Student: Here is the starting design, a 79-residue minibinder: MSEEEKKIKILEEFIEEILKVTKEAKKPSDRVKAIYLYLAVADLLDEPGNEKEILKLIEELGIDKDSKEYKDFMKYMYN

Its target is a DUF5335 family protein from Kribbella sp.: MITTTTITEIEPDDWQAELDRLTWQHEGDYVTIEVVGASLGDQVEVDRLPFAYVTYDHKADTALIVVGGTTARLPVALRHLITRPVKVVIDQEADSLLITDSDDTTTVVRFYRGE

The two are predicted to dock like this:
């Protein structure tokens, strides 16, 4: 029985609110960010760095993932921009966020708890 | 068994096969494709689906075409 599936596609009207909730949910976590392209192999962009926030700016049609800027060891925030996202998926069992843009490039964010 | 009950069973069994792929995939690209296939097939439980998208993802993932679940699903798609 698949009554409690943990993989959900978020409707565009809900992207901002759901990404804000995800930011709150993962306060204090670390992230790995991987970028997967149709013609490219997998590329690790961020390897277990402090998570700051993720958001969607509907005016700019851009998703933004911010890492660092919260500790003395990483005092400058690192920004990962995704222009014209078309699909946002949350995989709760794997603690993952997937954002696919209009060029069919998918950014995979995996969250790691402090413990 | 009613046609609706058959549809639900076929879809649920194929969904279980797809979910295994999401957990066992070693390449992030395969995991992403399997997640998107899961979503597309799960939508068929509630509404008409996108046959083209589903067939494309099945082909790209190399789903086991000898499995009962795949064969039952393909019969459903072409009936």

How does the binder sit?

Tutor: The structures and binding outcomes we discuss are all computed, not measured. The binder's second helix lies against the target's strands. Its Val32, Ile35 and Leu39 cover the target's Thr106, Leu98, Ile7 and Val89, a mostly nonpolar patch. Around them, binder Arg31, Tyr36 and Tyr38 make hydrogen bonds, while Lys23 reaches from the first helix to target Glu93. We'll call the best design so far the template, and make each new design from it.

Student: What does L39F do?

Tutor: Binder Leu39 rests against target Ile7 and Val89. With phenylalanine, predicted affinity falls, and the binder has no reliable placement. A rigid ring may fit poorly here.

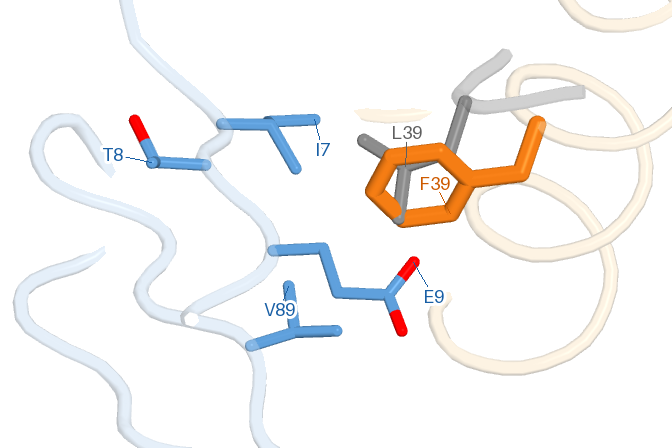
L39F beside target Ile7 and Val89, with the old side chain gray, the new one orange and target residues blue. These views use one predicted model apiece and draw its polar contacts as dashes; the discussion ignores those that don't recur across predictions.

Student: And K23R/P28A?

Tutor: Binder Lys23 forms a salt bridge with target Glu93, and Pro28, early in the second helix, touches target Asp42. Predicted affinity rises, making this the template. Arg23 only grazes Glu93, but Ala28 meets target Glu34 and Asp42, and its backbone hydrogen-bonds to Asp42. Alanine has the backbone NH that proline lacks, which may help, though neither replacement is tested alone.

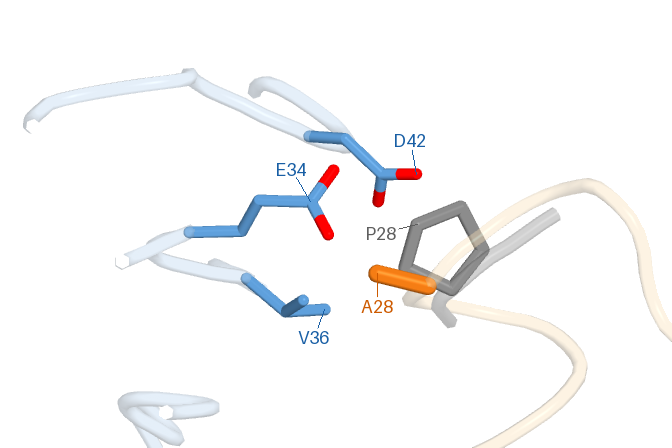
P28A with target Glu34, Val36 and Asp42.

Student: How about V32W?

Tutor: In the template, Val32 nestles against target Leu98 and Thr106. Predicted affinity falls sharply, and no convincing complex emerges. Tryptophan is probably too bulky to fit between helix and strands.

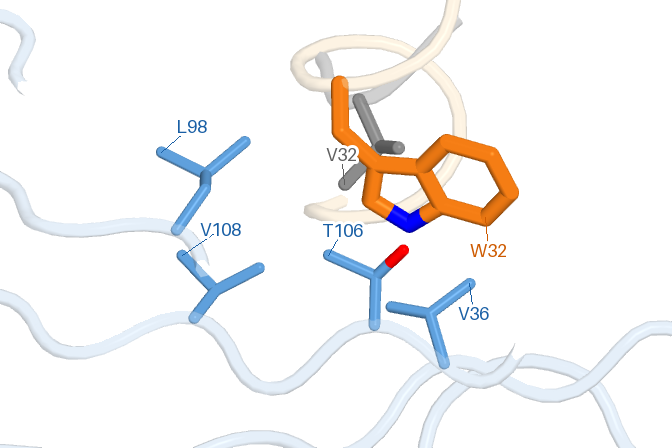
V32W laid onto the template's pose, near target Leu98 and Thr106.

Student: What happens with L19S/L45M?

Tutor: Leu19, in the binder's first helix, brushes target Thr5 and Ile7; Leu45, in the second, has no consistent partner. The pair lowers predicted affinity. Met45 reaches target Ile2, but Ser19 makes no lasting contact, and binder Arg31 loses its bonds to target Asp91 and Ser96. Serine might weaken the first helix, but the two effects can't be separated.

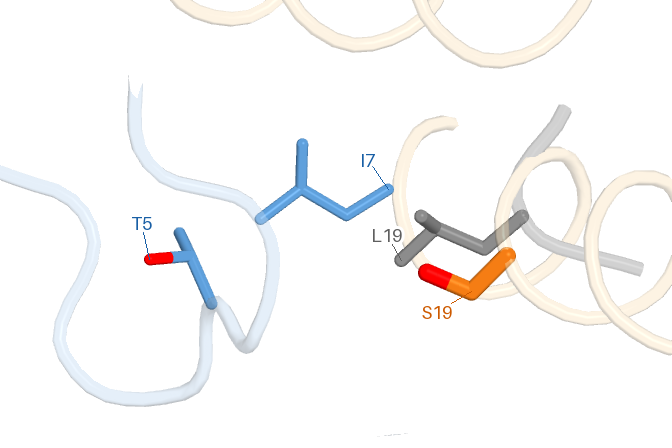
L19S with target Thr5 and Ile7.

Student: And Y36L/L45W?

Tutor: Binder Tyr36 leans on target Lys87 and hydrogen-bonds to Thr100, while Leu45 has no regular contact. Predicted affinity falls. The binder's position becomes uncertain, so contacts can't tell us which replacement is responsible.

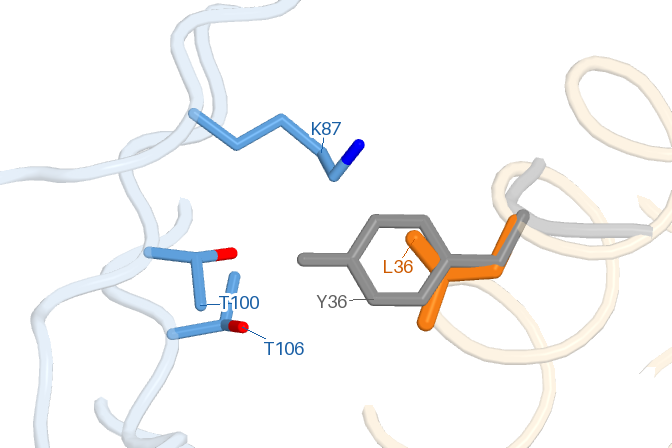
Y36L with target Lys87, Thr100 and Thr106.

Student: What about I35D?

Tutor: Binder Ile35 sits in the middle of the interface, on target Ile7 and Leu98. There is a large fall in predicted affinity, with no dependable binding arrangement. Burying a carboxylate among nonpolar groups is costly, and nearby target Asp91 probably repels it too.

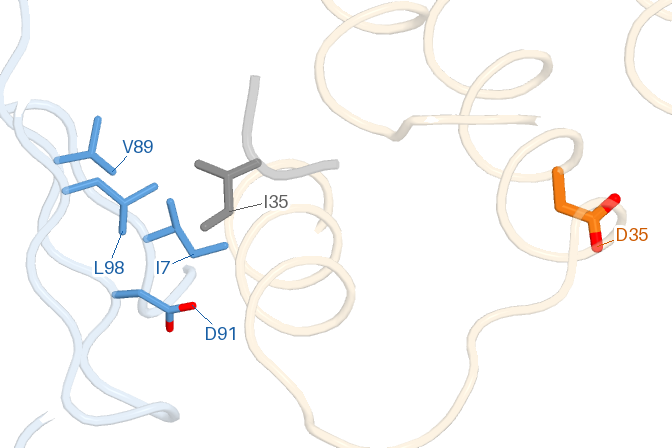
I35D laid onto the template's pose, among target Ile7, Val89, Asp91 and Leu98.

Student: What does T22K do?

Tutor: Thr22, in the binder's first helix, only skims target Ile7. Predicted affinity rises greatly, and this becomes the template. Lys22 lies against target Ile7 and Asp91 and forms salt bridges with Asp91 and Glu93. Its length and positive tip seem well matched to an acidic patch bordering a nonpolar one. Binder Arg31 trades target Asp91 and Ser96 for a salt bridge with Glu34, while binder Arg23 and Ile35 settle against Glu93 and Asp91, respectively.

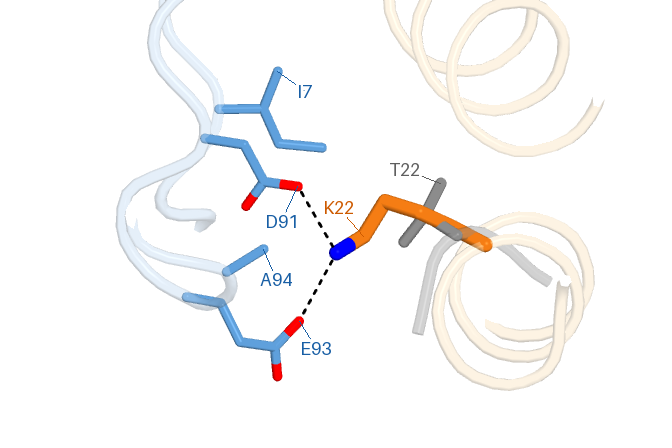
T22K with target Ile7, Asp91 and Glu93.

Student: How does R23A/L45Q fare?

Tutor: Binder Arg23 now lies along target Glu93 and pairs with its charge; Leu45 just reaches target Ile2. Predicted affinity falls steeply, leaving no trustworthy placement. Losing the salt bridge is a plausible cause, although glutamine at 45 may contribute.

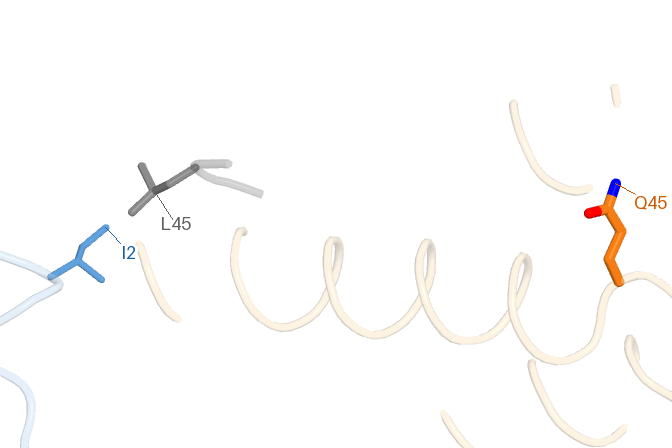
L45Q laid onto the template's pose, near target Ile2.

Student: And E12Y/L19M?

Tutor: Glu12, in the binder's first helix, touches target Met1 and Ile2, and Leu19 grazes target Ile7. Predicted affinity is about level, so the template stays. Met19 makes fuller contact with Ile7, but Tyr12 finds no stable partner and binder Tyr38 loses its packing against target Thr5. Gains and losses may cancel.

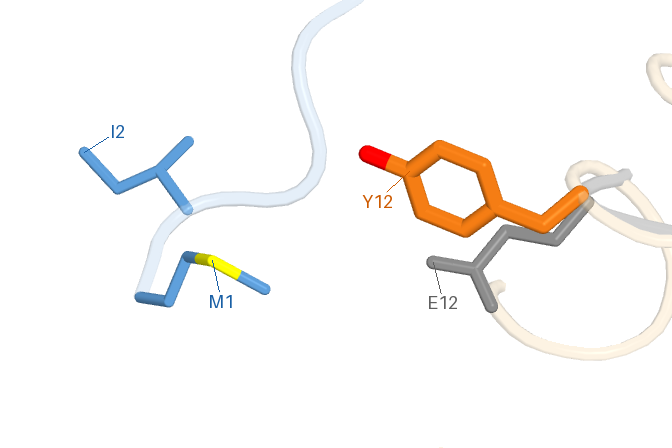
E12Y with target Met1 and Ile2.

Student: What about K27N/L45E?

Tutor: Lys27, in the binder's loop, lightly touches target Asp42, as Leu45 does target Ile2. This design suffers a large fall in predicted affinity and can't be placed reliably. Both replacements make the binder more negative, which may be unwelcome at a site with so many acidic residues.

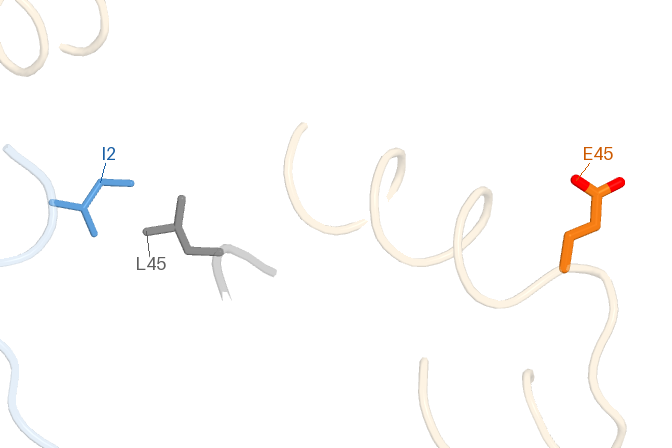
L45E laid onto the template's pose, near target Ile2.

Student: What comes of K22R/R23Y?

Tutor: Binder Lys22 touches target Ile7 and bridges to Asp91 and Glu93, and Arg23 also pairs with Glu93. Predicted affinity falls a long way. Arg22 keeps both salt bridges but loses lysine's packing, and Tyr23 has no lasting contact. Either loss could matter; salt bridges from position 22 apparently aren't enough by themselves.

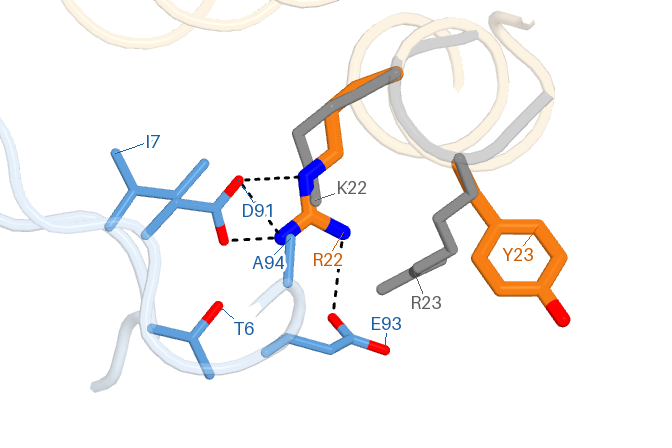
K22R/R23Y with target Ile7, Asp91 and Glu93.

Student: And L39M?

Tutor: Binder Leu39 still contacts target Ile7 and Val89. Predicted affinity hardly changes, and leucine stays. Met39 keeps Val89 and exchanges Ile7 for target Lys87. A flexible nonpolar chain seems able to adapt where phenylalanine's ring cannot.

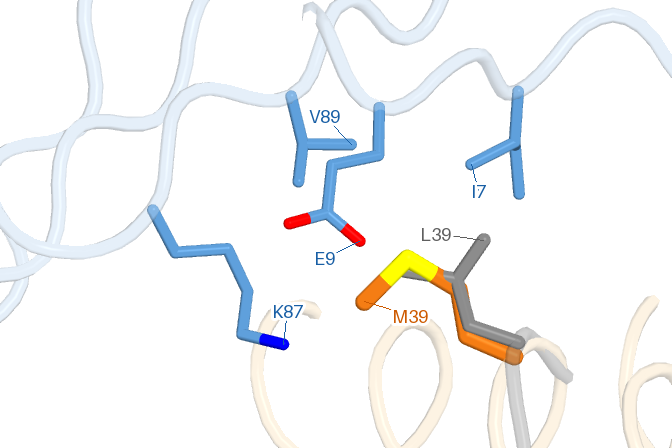
L39M with target Ile7, Lys87 and Val89.

Student: How about Y36M?

Tutor: Binder Tyr36 has its contact with target Lys87 and its hydrogen bond to Thr100. Methionine raises predicted affinity and joins the template. It stays against Lys87 and gives up the hydrogen bond, so the contacts don't explain the gain. Perhaps an unbranched chain fits more easily along the lysine. The earlier leucine came with L45W, so it isn't a clean comparison.

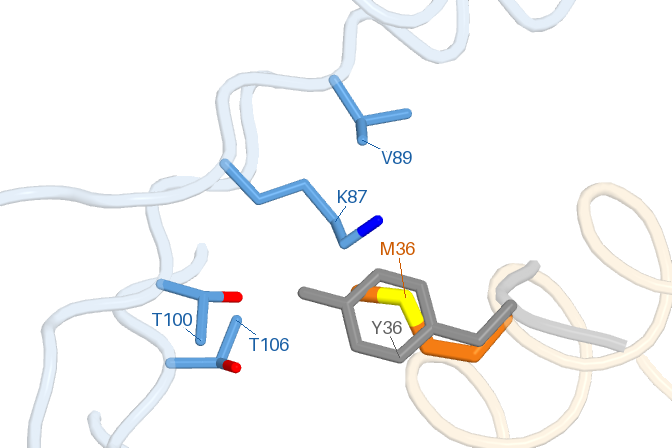
Y36M with target Lys87, Val89 and Thr100.

Student: What does A40L do?

Tutor: Ala40 is on the binder's second helix but doesn't engage the target. Predicted affinity is essentially unchanged, and the replacement isn't kept. Leu40 finds no partner either, probably explaining why its extra bulk matters so little.

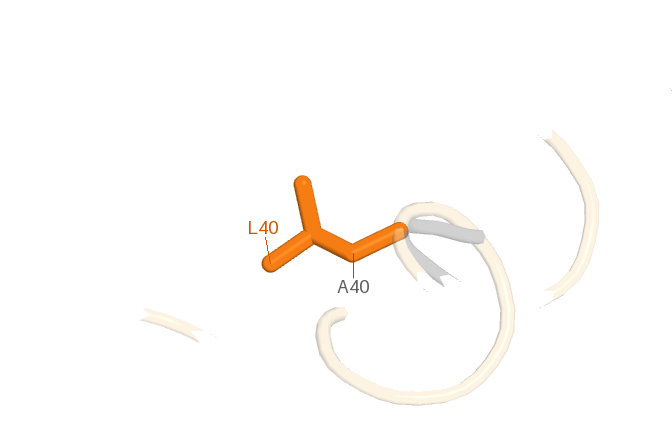
A40L, with no target residue close enough to draw.

Student: And R31Y/D46V?

Tutor: Binder Arg31 has its salt bridge to target Glu34, while Asp46, farther along the same helix, has no consistent contact. Predicted affinity rises, and both replacements enter the template. Tyr31 hydrogen-bonds to target Asp91 and Ser96 and fits against Ala94, Ser96, Leu98, Val108 and Arg110. Binder Ala28 also gains packing against target Asp42, while Val46 stays off the interface. A neutral ring with a polar tip plausibly suits this mixed pocket, but this design alone can't divide the credit.

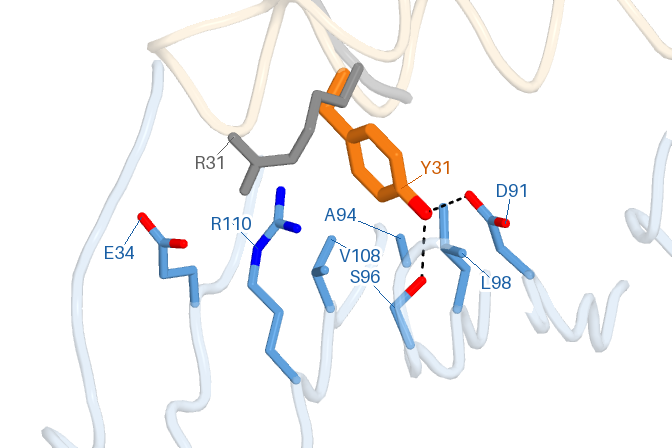
R31Y with target Glu34, Asp91, Ser96, Leu98 and Arg110.

Student: What happens with L39V?

Tutor: In this template, Leu39 rests on target Val89. Predicted affinity falls sharply. Val39 loses that contact and only brushes target Ile7 and Glu9. It seems too short to reach where leucine and methionine do, and its branching near the backbone is less favorable in a helix.

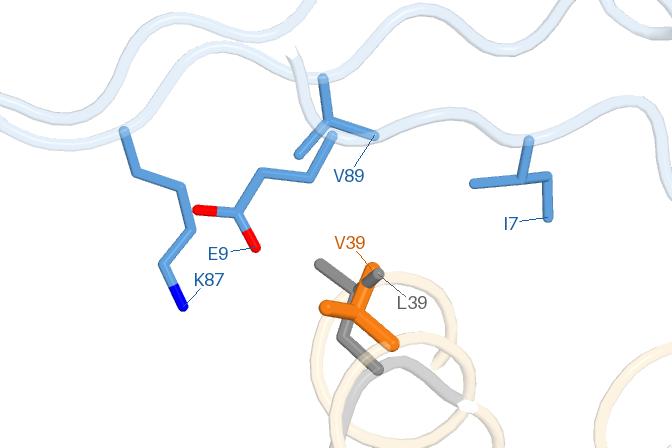
L39V with target Ile7, Glu9 and Val89.

Student: And Y31F/L39V?

Tutor: Binder Tyr31 bonds to target Asp91 and Ser96, and Leu39 meets target Val89. Predicted affinity falls far below the template's, with no credible placement. Phenylalanine lacks the hydroxyl for those bonds, but L39V alone already causes a large fall, so we can't tell what the hydroxyl is worth.

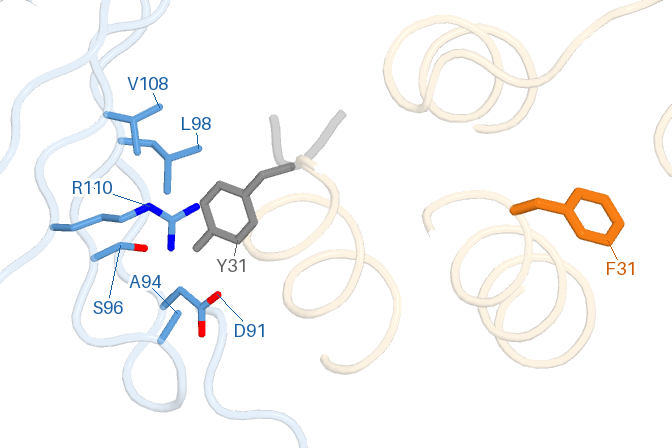
Y31F laid onto the template's pose, near target Asp91, Ser96 and Leu98.

Student: What about Y31L?

Tutor: Binder Tyr31 occupies the pocket between target Asp91 and Arg110. With leucine, predicted affinity falls. Leu31 makes only glancing contact with Asp91, Ser96, Val108 and Arg110. Binder Lys22, Val32 and Leu45 pick up some packing elsewhere, while Ala28 loses its packing against target Asp42. This single replacement supports a role for tyrosine itself, probably through its reach, its hydrogen bonds or both.

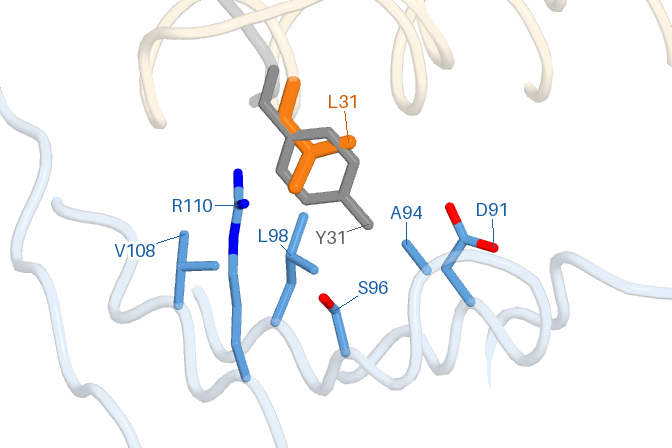
Y31L with target Asp91, Ser96, Val108 and Arg110.

Student: How does E16R fare?

Tutor: Glu16, on the binder's first helix, has faint contact with target Thr3. Reversing its charge lowers predicted affinity. Arg16 has no regular partner, and the binder sits differently on the target. The local contacts don't explain that shift.

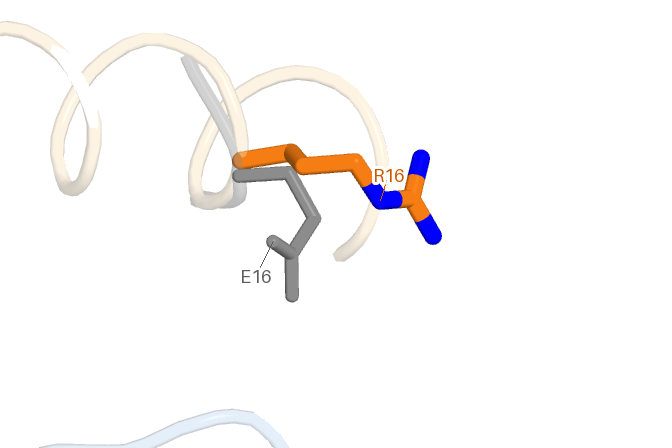
E16R with the old binder laid onto the new pose and no target residue close enough to draw.

Student: Which design comes out best overall?

Tutor: The template carrying T22K/K23R/P28A/R31Y/Y36M/D46V. Its predicted affinity is far above the starting design's, and its interface is modelled with confidence. Its sequence is: MSEEEKKIKILEEFIEEILKVKREAKKASDYVKAIMLYLAVADLLVEPGNEKEILKLIEELGIDKDSKEYKDFMKYMYN

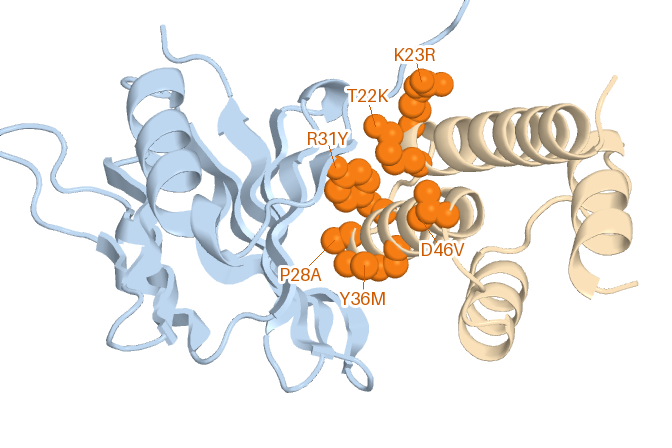
The whole final complex, with the target pale blue, the binder pale orange and side chains that differ from the start as orange spheres.

Student: So what does this target want from a binder?

Tutor: The predictions favor a helix bearing medium-sized nonpolar side chains: Val32 against target Val36 and Thr106, Ile35 against target Ile7 and Leu98, Met36 along target Lys87, and leucine or methionine at 39 reaching target Val89.

Around that core, they favor Lys22 and Arg23 facing the acidic patch of target Asp91 and Glu93, and Tyr31 filling its pocket while bonding to target Asp91 and Ser96. At the helix's start, binder Ala28 and Ser29 offer backbone hydrogen bonds to target Asp42.

They argue against great bulk at 32, a negative charge at 35, a ring or short branched chain at 39, leucine at 31 and arginine at 16. Designs that strip the positive charge from 23 or 27, or replace Leu45, also lose predicted affinity, though that evidence comes only from paired replacements.